The target was a bacterial carbonic anhydrase.

Target sequence: MNKHNCQNIVFHCIDFRLINETNDFIKNNYGECDIVSVAGSSKEIADGNNYLLKQIEISHNLHHSVKVILIHHSDCGAYKASYQFNNSKEEKDKQVEDMLKTELIIKEKFPDMTVEKVWAELEEDNVIFSKI

Starting minibinder: QKLKLVIRLIPFEYEGIGPNQSIFIAMFYLVDENGNIIDMEARIVIFDEPLSLDDEKDLRKIVKEALKELQ

All structures and binding outcomes here were computed, with no laboratory measurement behind them.

The first candidate put threonine in place of the binder's Lys4, which did essentially nothing to predicted binding. Neither side chain made steady contact with the target from this spot on the first strand. Elsewhere, the binder's Ile46 slipped off the target's Leu104 at no apparent cost. The starting design remained the parent.

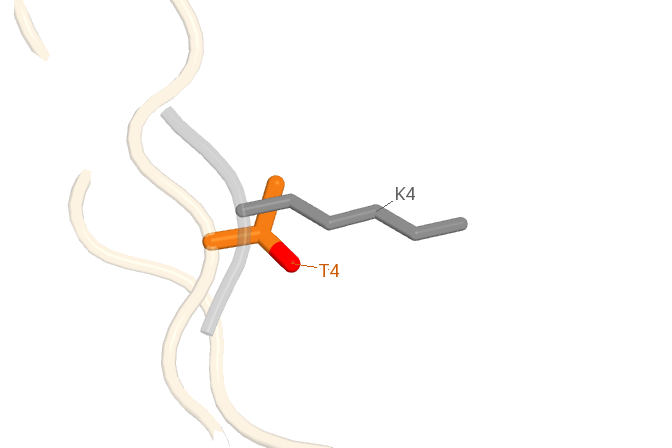
Threonine in place of Lys4, with no target residue near enough to draw; close-ups show old side chains in gray, new ones in orange and target residues in blue. Only one of the repeated predictions is pictured each time, with dashes for its possible hydrogen bonds; some don't hold up in repeat predictions, and the text doesn't count them.

With phenylalanine in place of Arg43, on the binder's third strand, the predicted effect on binding was unfavorable. The substitution traded a positive charge for an aromatic ring, but both side chains only grazed the target's Leu100, so the contacts did not explain the decline. Arginine stayed.

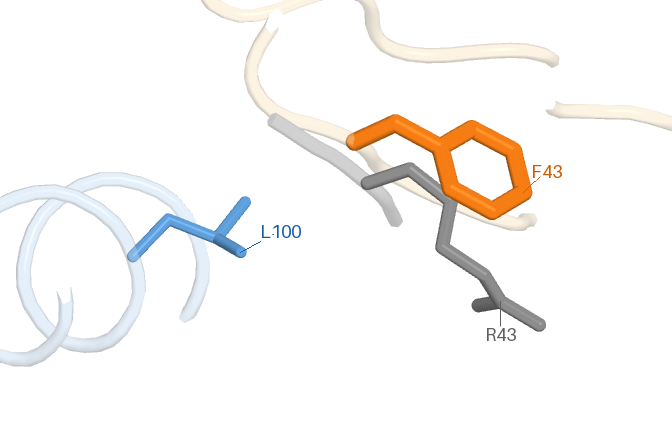
Phenylalanine in place of Arg43, near the target's Leu100.

Lysine in place of Gly16, together with leucine in place of Met40, likely made the binder tighter than its parent. The loop glycine had hardly reached the target's Glu108, whereas lysine lay against it, bringing positive charge toward an acidic residue. On the third strand, leucine kept methionine's hydrophobic contacts with the target's Lys92 and Val96. Either substitution could have supplied the gain, and both went into the new parent.

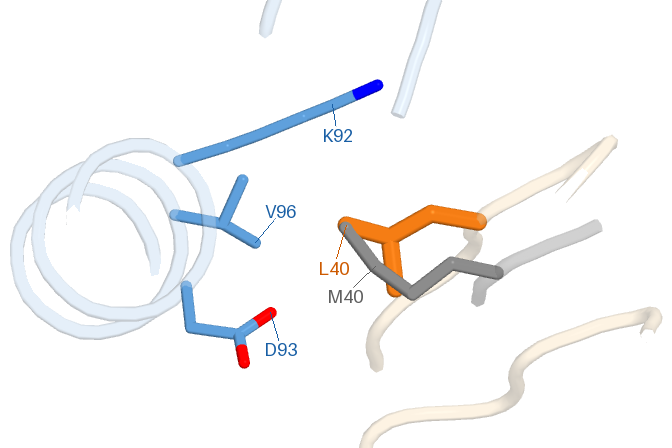
Leucine in place of Met40, with the target's Lys92, Asp93 and Val96.

Lysine in place of Leu40 and isoleucine in place of Ala42 sharply reduced predicted binding. The candidate could not be placed reliably on the target. Lysine may have put an unwelcome charge beside the target's Lys92 and Val96, or isoleucine may have been too bulky where alanine had fitted against the target's Leu100. Neither was kept.

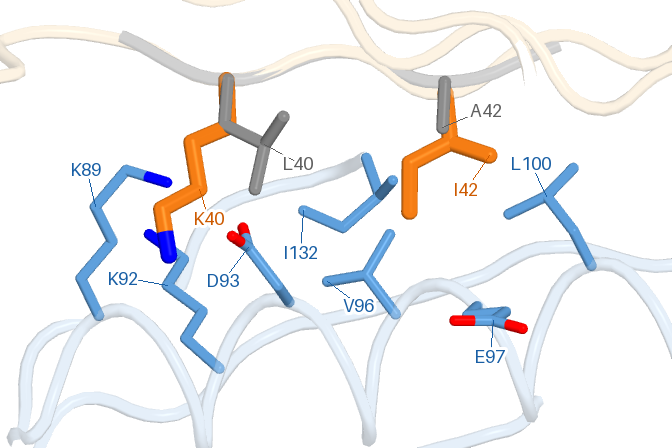
Lysine in place of Leu40 and isoleucine in place of Ala42, overlaid on the parent's pose with target residues including Lys92, Val96 and Leu100.

For tyrosine in place of Lys16 and asparagine in place of Leu40, the computed effect was strongly unfavorable. No convincing binding arrangement emerged. Tyrosine removed the positive charge near the target's Glu108, and asparagine offered a polar amide where leucine had covered the target's Val96. Either could have been responsible, and the parent stood.

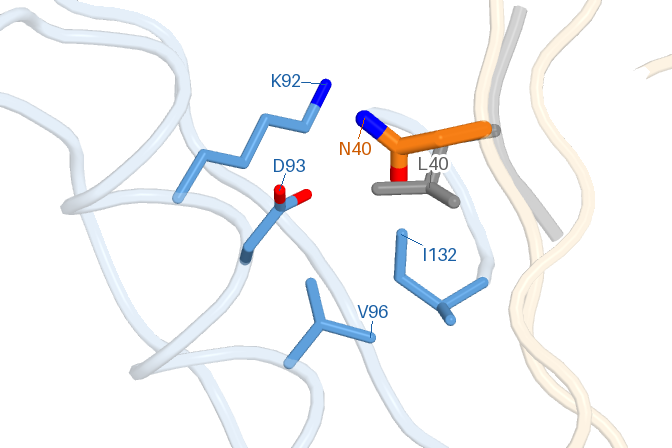
Asparagine in place of Leu40, overlaid on the parent's pose with the target's Lys92, Asp93 and Val96.

Tyrosine in place of Val31 was predicted to make the binder far looser. This second-strand position had no lasting target contact before or after, yet the binder docked differently. The contacts gave no explanation, though the large ring may have disturbed the binder's own fold. Valine was retained.

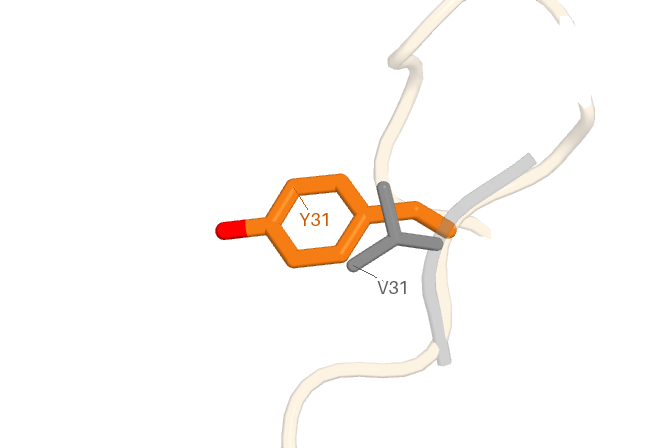
Tyrosine in place of Val31, with the parent overlaid on the new pose and no target residue close enough to draw.

What tyrosine in place of Ile10 and glutamine in place of Ile37 did to modelled binding was cut it severely. The first-strand Ile10 had rested on the target's Glu97, and the loop's Ile37 on the target's Lys89, but the candidate had no dependable pose. Crowding by tyrosine or lost packing at position 37 was plausible, and the two could not be separated. Both were dropped.

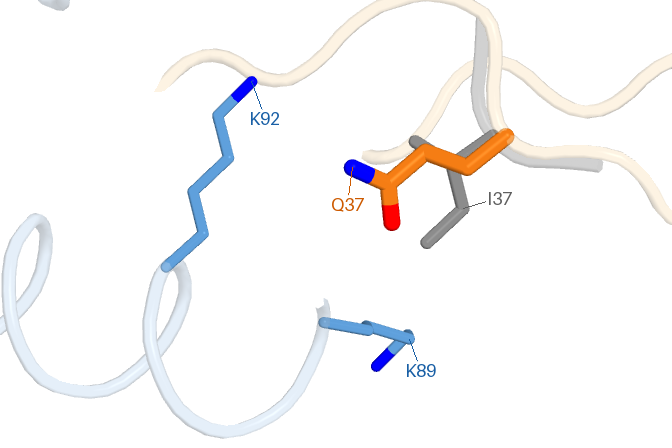
Glutamine in place of Ile37, overlaid on the parent's pose with the target's Lys89 and Lys92.

Valine in place of Ile37, paired with glycine in place of Leu40, had a very unfavorable predicted effect. Its position on the target was uncertain. Valine shortened the side chain facing the target's Lys89, while glycine removed the one covering the target's Lys92 and Val96 and could have destabilized the strand. Three discarded candidates had now replaced Leu40, which suggested a need for hydrophobic bulk there, although each carried a second substitution.

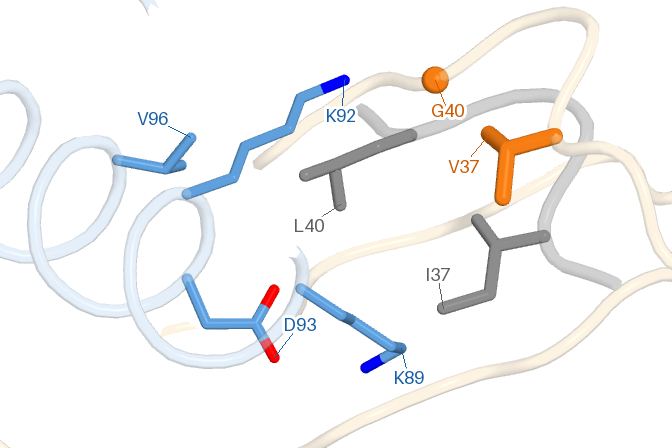
Glycine in place of Leu40 and valine in place of Ile37, with the target's Lys89, Lys92, Asp93 and Val96.

Glutamate in place of Phe12 likely left the binder much looser than its parent. The loop's aromatic ring had lain across the target's Lys101 and Leu104, and with glutamate no trustworthy complex was found. An acid might seem a good partner for lysine, but this site probably needed a nonpolar surface against the leucine and the lysine's carbon chain. Phenylalanine stayed.

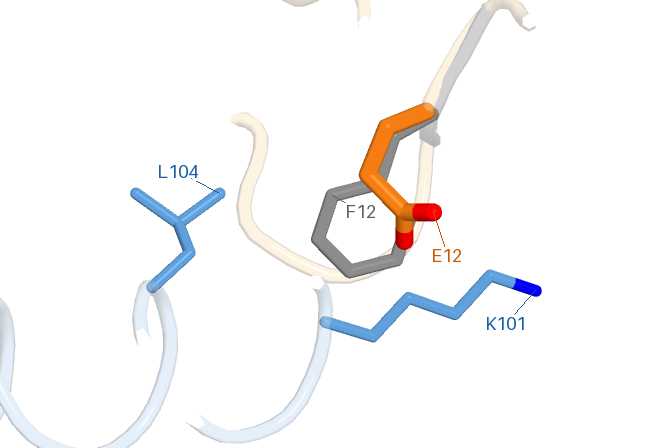
Glutamate in place of Phe12, overlaid on the parent's pose with the target's Lys101 and Leu104.

Glutamate in place of Ile37 improved predicted binding. Where isoleucine had simply leaned on the target's Lys89, glutamate formed salt bridges with both that residue and the target's Lys92. Those attractions apparently outweighed the like charge of the target's nearby Asp93. This candidate became the parent.

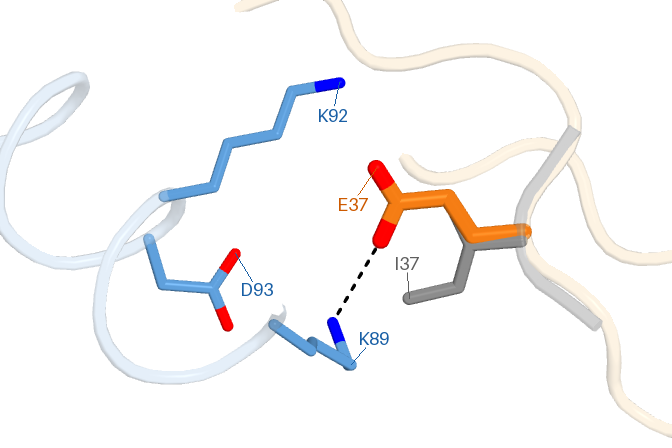
Glutamate in place of Ile37, with the target's Lys89, Lys92 and Asp93.

With alanine in place of Phe12 and serine in place of Tyr14, the modelled effect was heavily unfavorable. Alanine lost the target's Lys101 and only brushed its Leu104. Serine preserved tyrosine's hydrogen bond to the target's Glu108 but gave up its packing against that residue, Leu104 and Ile105. Farther away, the binder's Leu40 lost its contacts and its Glu37 lost a salt bridge. A few new contacts, including a hydrogen bond from the binder's Lys16, apparently could not replace two aromatic rings, so the parent stood.

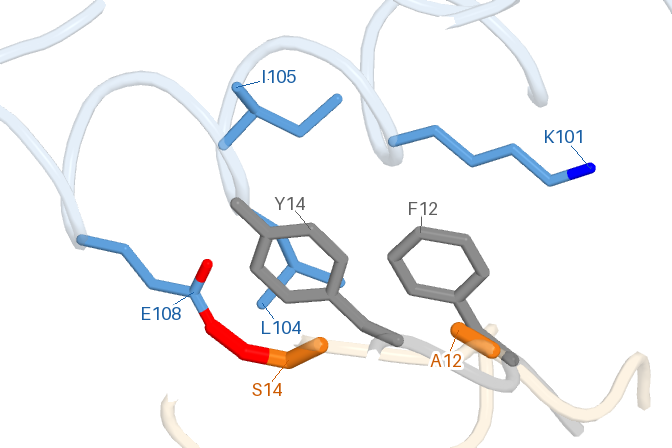
Alanine in place of Phe12 and serine in place of Tyr14, with the target's Lys101, Leu104, Ile105 and Glu108.

Methionine in place of Ile25 likely made the binder neither tighter nor looser. From the second strand, it kept isoleucine's contacts with the target's Leu100 and Lys101 and also reached its Glu97. The binder's Ala42 gained a backbone hydrogen bond to the target's Lys117, but the binder's Arg43 approached that same positive residue, and its Met27 lost the target's Asp93. These shifts may have cancelled out, and isoleucine was kept.

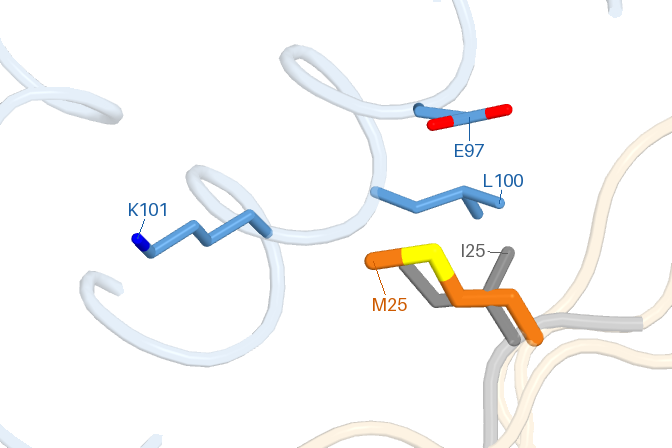
Methionine in place of Ile25, with the target's Glu97, Leu100 and Lys101.

Aspartate in place of Arg43 reduced computed binding. In this parent, arginine made a hydrogen bond to the backbone of the target's Ile132, whereas aspartate merely skimmed the target's Leu100. Losing that bond may have mattered, but phenylalanine had also fared worse when no such bond was seen. Arginine's length or charge may have helped in ways the contacts did not show, and it stayed.

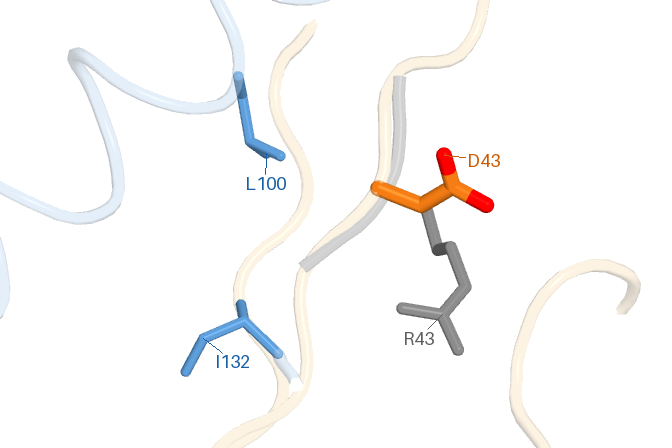
Aspartate in place of Arg43, with the target's Leu100 and Ile132.

For glutamine in place of Met27, the predicted effect was markedly unfavorable. Methionine had packed from the second strand against the target's Asp93 and Val96, and glutamine exchanged this for a hydrogen bond to the Asp93 backbone. Despite some new packing elsewhere, salt bridges from the binder's Arg8 to the target's Asp93 and from the binder's Glu37 to the target's Lys92 disappeared. The site seemed to need hydrophobic character more than a hydrogen bond, and methionine remained.

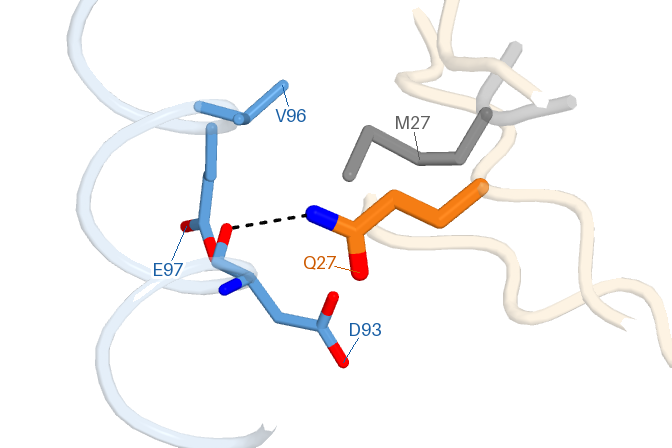
Glutamine in place of Met27, with the target's Asp93, Val96 and Glu97.

Lysine in place of Arg8 was expected to make the binder far looser. The first-strand arginine had formed a salt bridge with the target's Asp93, which lysine scarcely touched. The binder's Arg43 also lost its hydrogen bond to the target's Ile132. Charge alone was apparently insufficient without arginine's longer reach and broad guanidinium group, so the parent was unchanged.

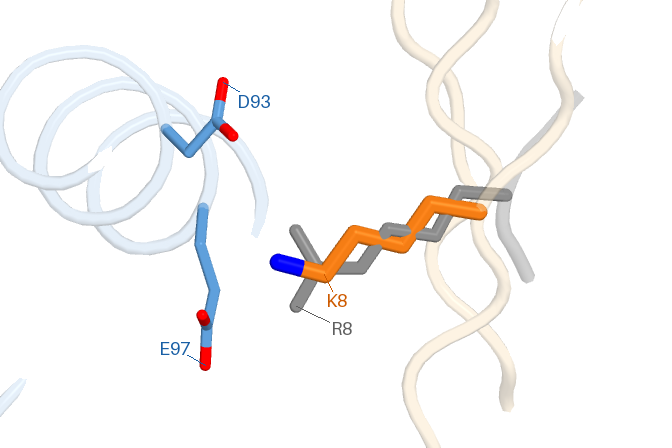
Lysine in place of Arg8, with the target's Asp93 and Glu97.

What phenylalanine in place of Ile25 did to predicted binding was improve it. The ring met the same target residues, Leu100 and Lys101. The binder's Ile44 gained packing against the target's Glu103, while its Tyr14 lost the hydrogen bond to the target's Glu108. The binder's Ala42 and Arg43 approached the target's Lys117 just as they had with methionine, so that shift alone could not explain the gain. More plausibly, the broad ring filled the space better than either aliphatic side chain. This became the new parent.

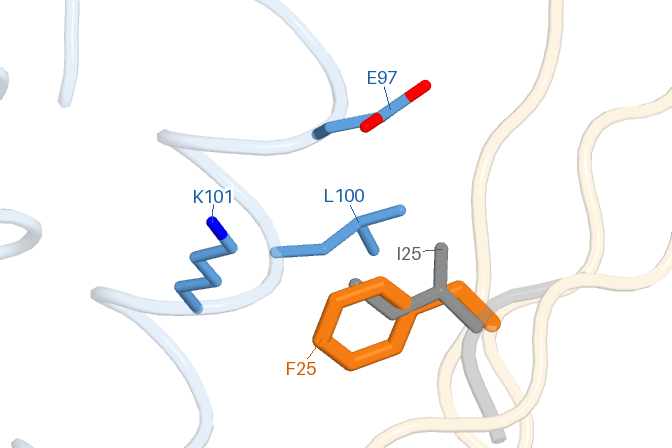
Phenylalanine in place of Ile25, with the target's Glu97, Leu100 and Lys101.

With glutamine in place of Ser22, the predicted effect was about neutral. Neither polar side chain engaged the target steadily from this second-strand position, which probably explained the indifference. Serine was kept.

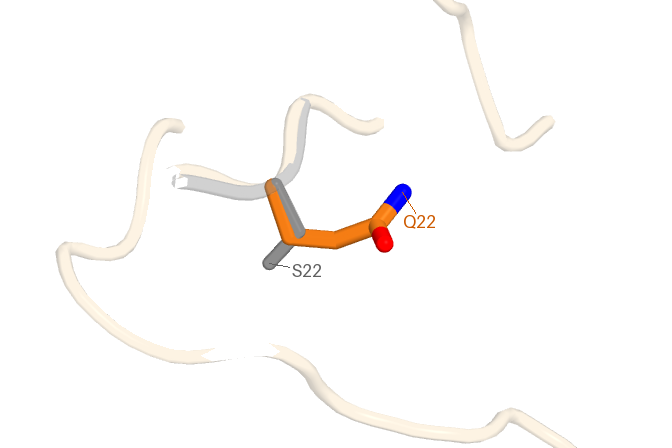
Glutamine in place of Ser22, with no target residue within drawing range.

The best design overall carried Lys16, Phe25, Glu37 and Leu40. It had a confidently modelled interface and far better predicted binding than the start.

Final minibinder: QKLKLVIRLIPFEYEKIGPNQSIFFAMFYLVDENGNEIDLEARIVIFDEPLSLDDEKDLRKIVKEALKELQ

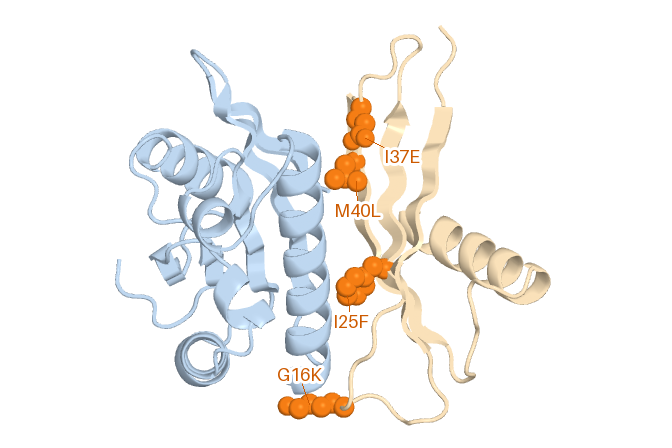
The whole final complex, with the target in pale blue, the binder in pale orange and the side chains that differ from the start as orange spheres.

The predictions favored hydrophobic cover for the target's helical face around Val96, Leu100, Lys101, Leu104 and Ile105. On the binder, that meant aromatic rings at 12 and 25, methionine at 27, and probably tyrosine at 14 and leucine or methionine at 40, supported by Ile10, Ile23, Ala42 and Ile44. They also favored well-placed charges: arginine at 8 for the target's Asp93 and Glu97, glutamate at 37 for its Lys89, and possibly lysine at 16 for its Glu108. Arginine was preferred at 43, where it reached the backbone of the target's Ile132.

The predictions argued against shrinking the binder's main hydrophobic contacts or making them polar, treating lysine as a stand-in for Arg8, and putting a bulky ring at 31. The substitutions tried at binder positions 4 and 22, away from the target, made little difference.